# Side-chain replacements in a minibinder against a VRR-NUC domain protein

The target is a VRR-NUC domain-containing protein from Cytophagales: MIDPPFLTRAAADKILNKRPVKRKPVSQESGLQIACVRWFRMQYRDYSKLLFAIPNGGHRNKAVATKLKAEGVLAGVPDLLLAVPSGRFCGLFIEMKVRYQDGSKNYASPEQKEVMAGLHKQGYQVATCYDLTEFILTINEYLIP

The starting design is a 76-residue minibinder: FTLLDVYHDLPDLPPNAAALILNYAHQGRDAEVREEVRRLSPRERRSVRRVGRRRLAAARRPRHRRFFRRLLAAAD

Folding the sequences together gives this model.
């Protein structure tokens, strides 16, 4: 039996204290999301195929964007879904954000707020995470009763 | 409250210490909470006490009250 997923002192020291200082928001969000997914796959191996990204961004020409929208891509959908029910929630959606160079936060757009409210109303937990520490706390609180 | 709410109350703690303390306290692992709080500086421990007292005074649910009592016991 695998021990309960938990962040050990050694892992916390290596993962949480190595974060780069000050990056551009777009590239910083991608790098953060990569680190979070890697951490999750190491710590929750049995669930590693149940956390996945929902493509909803990136620069596209108009023809590609129109096709993707017609195929069901929806603006405002959070970046990640953990497709695991826990407690009273049917699953966990996570939006990844970064702080800007001046320390300010990248706030949710009106579209993001609307989609997230709808998901919560339907029984999903929805969270916004600004760094790996927040992601870890969010995942562990959600999965560990 | 969520663990993120408490994390944001404690901006002075190193991220690794905050993650360990809050996760251990969430799981009721008293010995591990005490060990991680012991590693904090006196200033950081004072912050844990301040936040713990404030949140405990406002908490109504027994589960929430136990969480903050656990933090305070470790920080004394």
């Amino acid at each position: 039996m695998i021990d309960p997923p938990f962040l050990t002192r050694a892992a916390a020291d290596k993962i949480l204290n190595k974060r780069p200082v000050k990056r551009k928001p777009v590239s910083q969000e991608s790098g953060l999301q990569i680190a979070c997914v890697r951490w999750f796959r190491m710590q929750y191996r049995d669930y590693s195929k149940l956390l996945f990204a929902i493509p909803n961004g990136g620069h596209r020409n108009k023809a590609v964007a129109t096709k993707l929208k017609a195929e069901g891509v929806l603006a405002g959908v959070p970046d990640l879904l953990l497709a695991v029910p826990s407690g009273r929630f049917c699953g966990l959606f996570i939006e990844m954000k970064v702080r800007y160079q001046d320390g300010s936060k990248n706030y949710a757009s009106p579209e993001q707020k609307e989609v997230m409210a709808g998901l919560h109303k339907q029984g999903y937990q929805v969270a916004t995470c600004y760094d790996l520490t927040e992601f870890i706390l969010t995942i562990n609180e959600y999965l560990i009763p | 409250f969520t663990l993120l709410d408490v994390y944001h109350d404690l901006p002075d703690l190193p991220p690794n210490a905050a993650a360990l303390i809050l996760n251990y306290a969430h799981q009721g692992r008293d010995a591990e909470v005490r060990e991680e709080v012991r590693r904090l500086s006196p200033r950081e421990r004072r912050s844990v006490r301040r936040v713990g007292r404030r949140r405990l005074a406002a908490a109504r649910r027994p589960r929430h009250r136990r969480f903050f009592r656990r933090l305070l016991a470790a920080a004394d």

The site joins two regions of the target. Binder helix 1 lies against the target helix bearing Thr133, Glu134, Leu137 and Glu141. Binder helix 2 bridges that helix and the target's N-terminal segment, while binder helix 3 faces target Arg9. All structures and binding effects described here are computed predictions, not measurements.

Each mutant is built on the best design so far and compared with it. A replacement is carried forward only where stated.

## The surface around target Arg9

R39L replaces binder Arg39, a helix 3 residue near the similarly charged target Arg9. The mutant is predicted to bind worse. It cannot be placed reliably on the target, so contacts do not explain why removing an apparent repulsion fails to help.

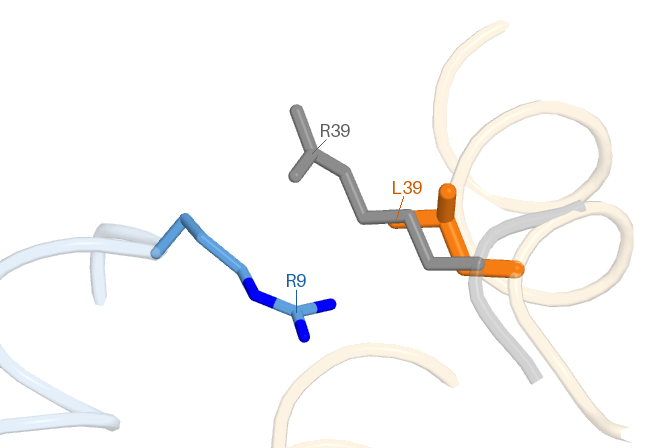
R39L beside target Arg9, with the old side chain in gray, the new one in orange and the target in blue. Here and below, any dashes link polar atoms that lie close in one sampled model; some don't hold up in repeat predictions, and the text doesn't count them.

In helix 2, L20Q alters binder Leu20, which rests against target Leu7, Thr8, Arg9 and Ala12. Predicted affinity is essentially unchanged. Glutamine finds no lasting partner, binder Asn16 shifts its hydrogen bond from target Asp13 to Thr133, and some packing on target Phe6 and Leu16 disappears. The new bond may partly offset the losses.

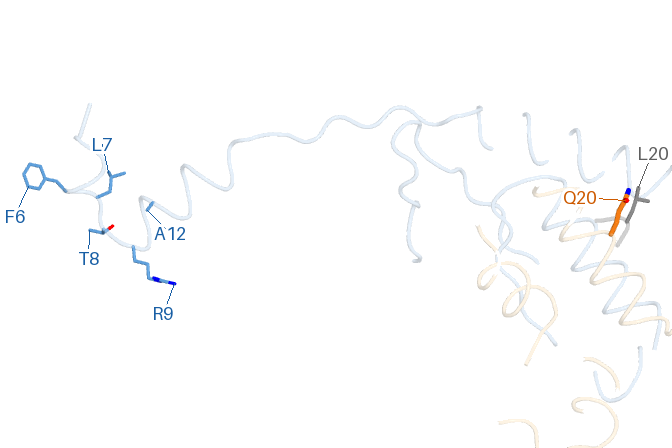
L20Q with target Leu7, Thr8, Arg9 and Ala12.

## The target's C-terminal helix and its surroundings

Binder Leu4 in helix 1 touches target Glu134 and Leu137. With L4N, the modelled interaction gets stronger, and this mutant becomes the best design so far. Asparagine keeps both contacts and adds hydrogen bonds to target Thr138 and the Glu134 backbone, while binder His8 gains one to target Arg99. A small amide probably suits this partly polar surface because it can both pack and hydrogen-bond.

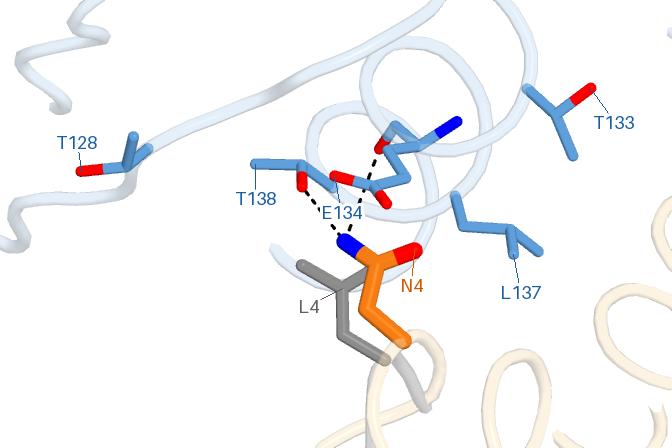
L4N with target Glu134, Leu137 and Thr138.

Q27R changes binder Gln27, which meets target Ile144 from helix 2. The mutant is predicted to bind about as well. Arginine retains that contact, forms a salt bridge with target Asp3, bonds to the target Pro4 backbone and touches target Phe6. Loss of the bond between binder His8 and target Arg99 may counter these gains.

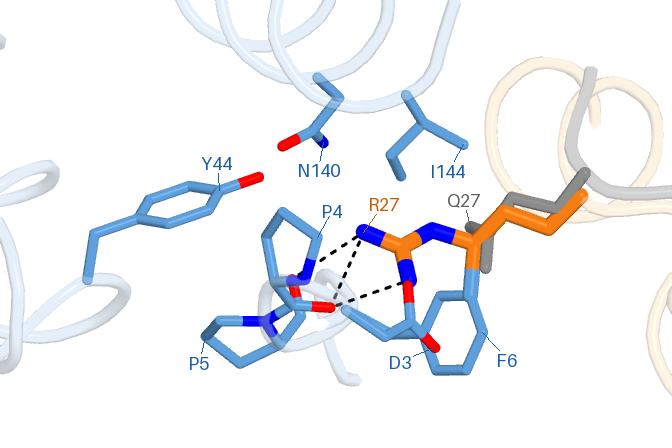
Q27R with target Asp3, Pro4, Phe6 and Ile144.

Binder Leu22, also in helix 2, sits against target Leu137. L22M is computed to be strongly unfavorable. Methionine touches the same residue, so the contacts offer no explanation, although a longer, more flexible chain may fit less snugly.

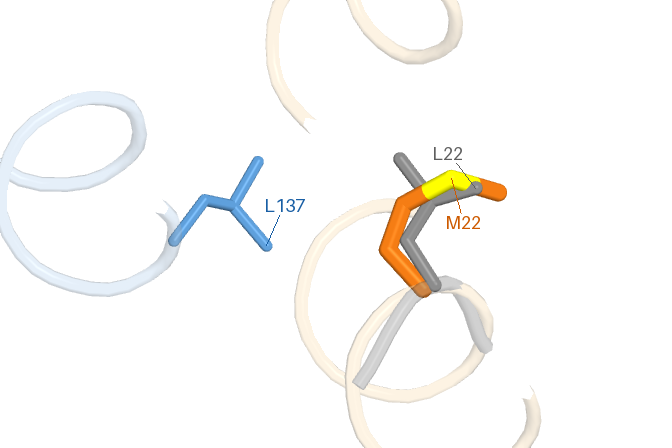
L22M with target Leu137.

N4E replaces binder Asn4, which bonds to target Thr138 and the Glu134 backbone. Predicted affinity decreases sharply, and no dependable bound arrangement emerges. Glutamate is longer, lacks the amide's hydrogen-bond donor and brings negative charge near target Glu134, any of which could contribute.

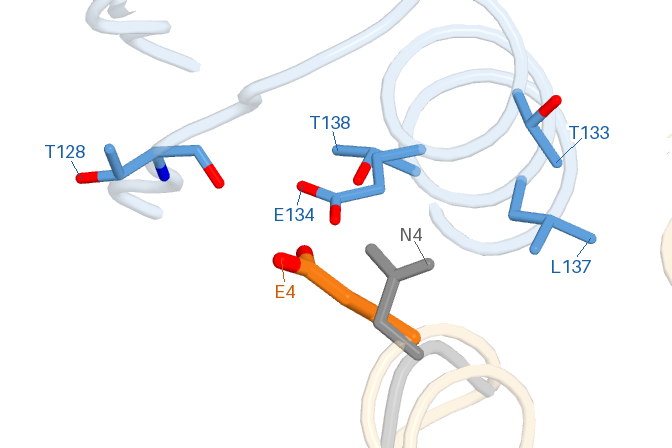
N4E with target Glu134, Leu137 and Thr138.

L3F enlarges binder Leu3 in helix 1, which contacts target Leu137 and Glu141 and bonds to the latter through its backbone. The mutant is far inferior by the score. Phenylalanine preserves these contacts, but binder Asn4, His8 and His26 lose theirs with target Leu137, Arg99 and Glu141, respectively. The ring may push neighboring side chains out of position.

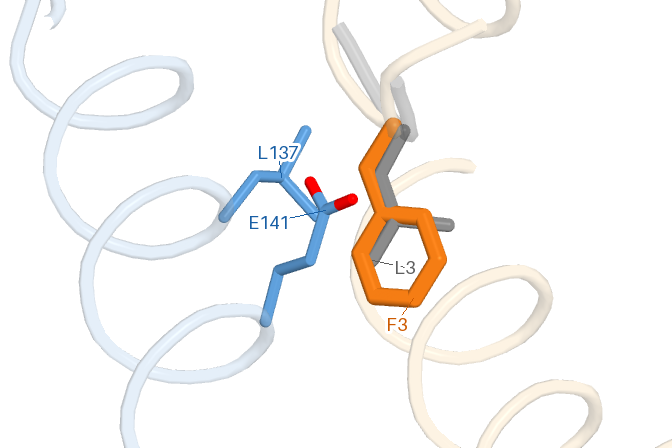
L3F with target Leu137 and Glu141.

N4H substitutes a ring for the binder amide that lies against target Glu134, Leu137 and Thr138. This mutant is predicted to bind much worse, and its placement is uncertain. Histidine can form hydrogen bonds, but probably not with the compact geometry of asparagine.

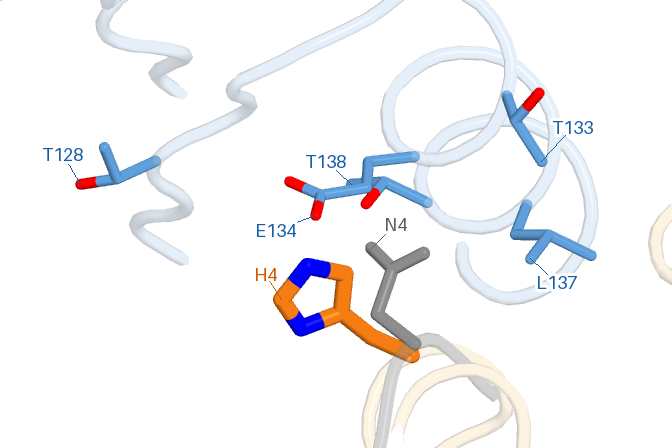
N4H with target Glu134, Leu137 and Thr138.

N4D converts the same binder amide, the partner of target Thr138 and the Glu134 backbone, into a carboxylate. The modelled interaction gets much weaker, again without a well-defined complex. Because aspartate nearly matches asparagine in size, the likely cause is the negative charge or the missing donor.

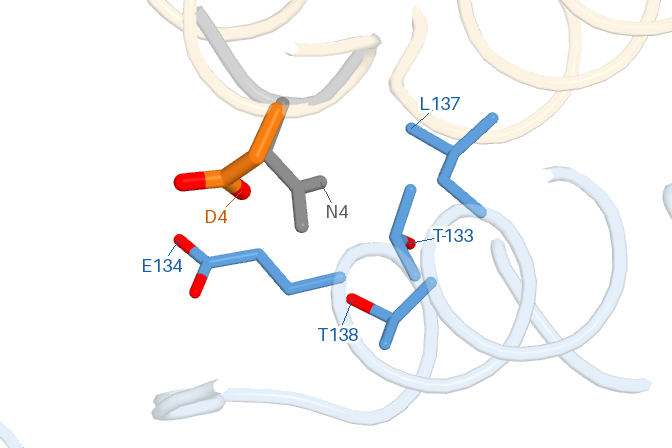
N4D laid onto the earlier design's pose, with target Glu134, Leu137 and Thr138.

## The target's N-terminal helix and adjoining loop

E36N neutralizes binder Glu36, which forms a salt bridge from helix 3 to target Arg9. Predicted affinity decreases greatly. Asparagine makes no persistent target contact, and binder His8, Asn16 and Leu20 lose interactions with target Arg99, Asp13 and Leu7, respectively. The salt bridge appears to steady the wider interface.

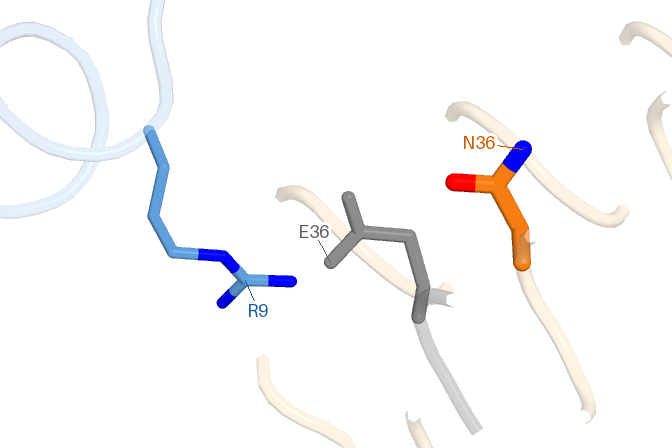
E36N with target Arg9.

Binder Pro15, early in helix 2, touches target Leu16 in the best design so far. P15M is computed to be unfavorable. Methionine contacts target Asp131 instead, and the bond from binder His8 to target Arg99 is lost. Proline's rigidity may help position this end of the helix.

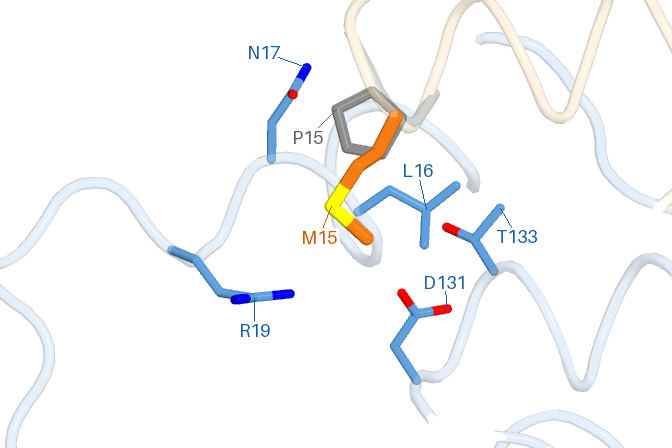
P15M with target Leu16 and Asp131.

## Charged positions around target Glu134 and Arg9

H8R replaces binder His8 in helix 1, which lies against target Glu134 and hydrogen-bonds to both it and target Arg99. Predicted affinity increases greatly, and H8R joins L4N in the best design so far. Arginine forms a salt bridge with target Glu134, rests on Tyr130 and bonds to the Thr128 backbone.

Elsewhere, binder Tyr7 gains a hydrogen bond to target Asp131, binder Pro15 reaches target Arg19, and the backbones of binder Asn16 and target Leu16 bond to each other. A long cationic side chain seems to suit this acidic patch, with the gains outweighing both its nearness to target Arg99 and the lost contact between binder Asn4 and target Leu137.

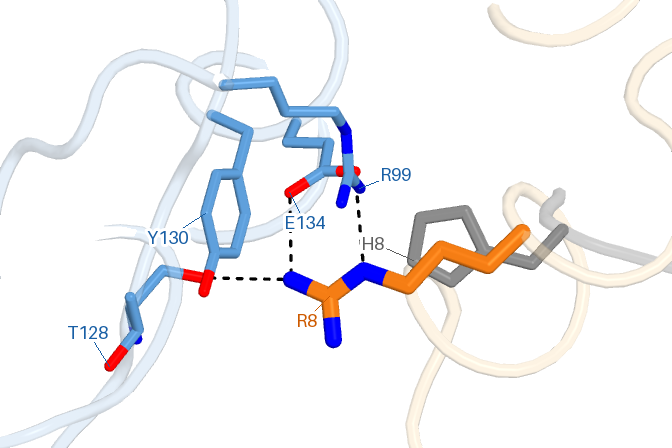
H8R with target Arg99, Thr128, Tyr130 and Glu134.

R39K exchanges binder Arg39, near target Arg9, for another cation. The mutant is predicted to bind much worse. Lysine stays near that charge, while binder Pro15 loses target Arg19 and binder Asn16 loses its backbone bond to target Leu16. Since leucine is also unfavorable here, arginine may support the binder's own structure, though the contacts do not establish this.

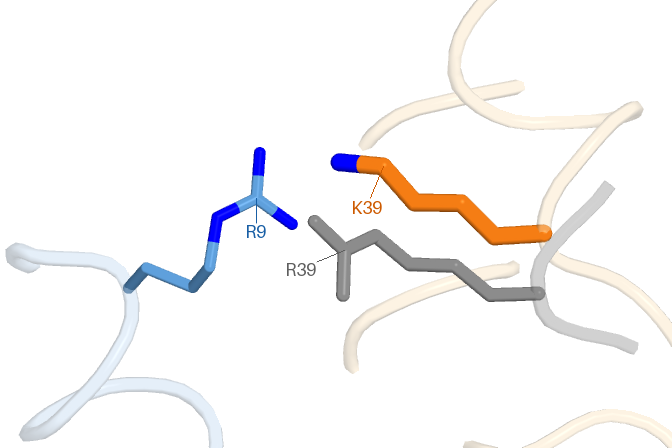
R39K with target Arg9.

## Between target Arg19 and Leu137

Binder Tyr7 in helix 1 contacts target Arg19, Thr133, Glu134 and Leu137, with hydrogen bonds to Arg19 and Asp131. Under Y7N, the modelled interaction gets far weaker. Asparagine touches only target Leu137. Binder Pro15 parts from target Arg19, binder Asn16 loses its backbone bond, and binder Arg8 approaches the positive target Lys105. New packing by binder Asn4 and Leu20 apparently cannot replace a ring that links both target regions.

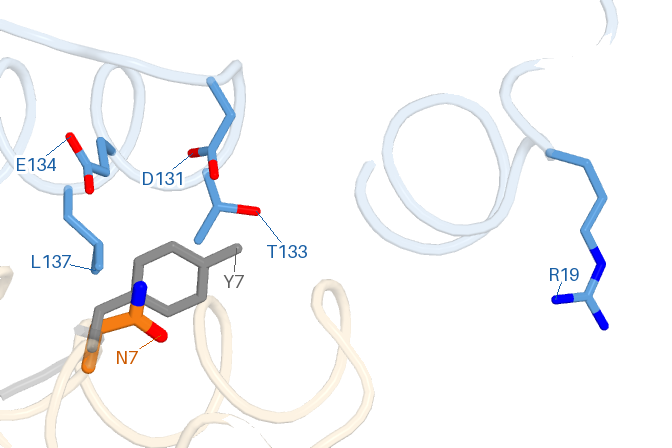
Y7N with target Arg19, Asp131 and Leu137.

Y7V puts a small hydrophobic residue in place of the same binder tyrosine spanning target Arg19, Asp131 and Leu137. It is computed to be highly unfavorable. Valine also reaches only target Leu137, with the same losses at binder Pro15 and Asn16. Together, the two mutants suggest that tyrosine's reach and hydroxyl group matter.

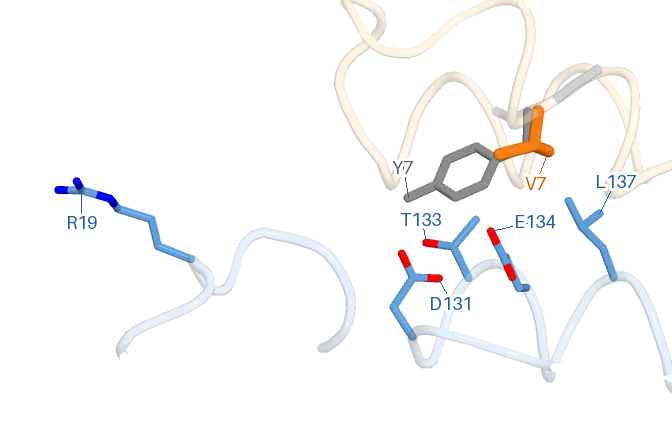
Y7V with target Arg19, Asp131 and Leu137.

## The face of binder helix 2

N23Q lengthens binder Asn23, which only grazes target Leu7, Leu137 and Asn140. The mutant is inferior by the score. Glutamine nevertheless lies against target Leu7 and bonds to its backbone and to target Asn140. These contacts do not explain the result, although ordering a longer polar chain may carry a cost.

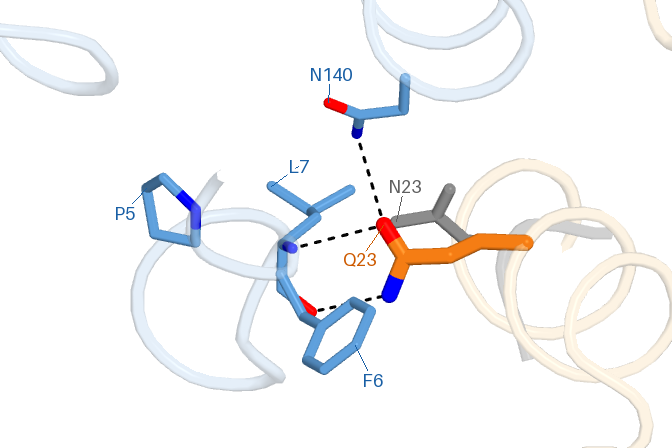
N23Q with target Leu7 and Asn140.

Q27R now enters the design carrying H8R, where binder Gln27 touches target Pro5 and Ile144. Here predicted affinity decreases. Arginine again pairs with target Asp3 and contacts Phe6 and Ile144, but gives up Pro5. The salt bridge brings no net benefit in either background, perhaps because it is exposed to solvent.

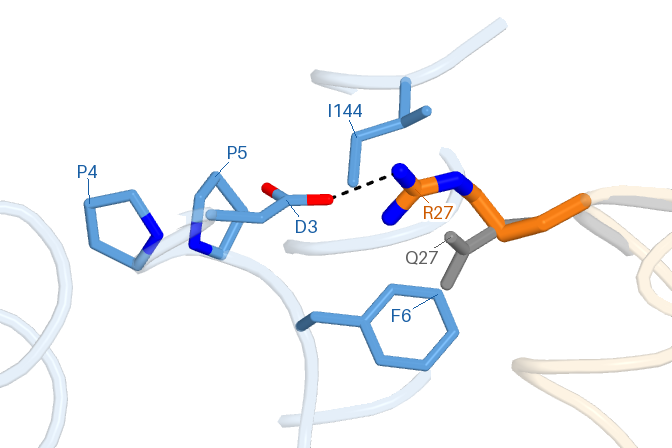
Q27R with target Asp3, Pro5, Phe6 and Ile144.

L22F introduces an aromatic ring where binder Leu22 meets target Leu137. The mutant is predicted to bind far worse. That contact persists, binder Leu20 reaches target Thr8, and binder Tyr24 and Arg29 reach target Phe6, but binder Asn16 loses its backbone bond to target Leu16. As with methionine, a departure from leucine's shape may disturb the fit.

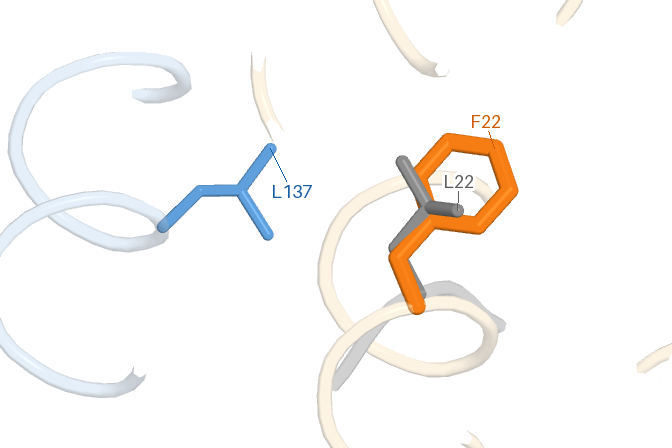
L22F with target Leu137.

## The whole interface

The best design overall carries L4N and H8R and is predicted to bind much better than the start, with a confidently modelled interface: FTLNDVYRDLPDLPPNAAALILNYAHQGRDAEVREEVRRLSPRERRSVRRVGRRRLAAARRPRHRRFFRRLLAAAD

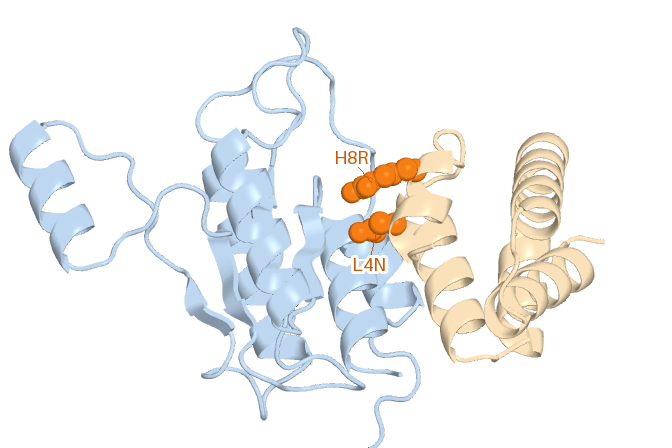
The final complex, with the target in pale blue, the binder in pale orange and the L4N and H8R side chains as orange spheres.

The predictions favor a binder whose helix 1 matches the polar groups around target Glu134. This means a small neutral amide at position 4, a tyrosine at position 7 reaching target Arg19 and Asp131, and an arginine at position 8 for the salt bridge. Leucines at binder positions 3 and 22 suit target Leu137. Along the target's N-terminal segment, the predictions favor keeping the binder's rigid Pro15, its acidic Glu36 opposite target Arg9, and its Arg39 despite the like charge.

They disfavor an acid or histidine at binder position 4, smaller residues at 7, loss of the charge at 36, phenylalanine at 3 or 22, and methionine at 22. Longer side chains at binder positions 23 and 27 add polar contacts without improving predicted binding, so extra contacts alone are a poor guide on this target.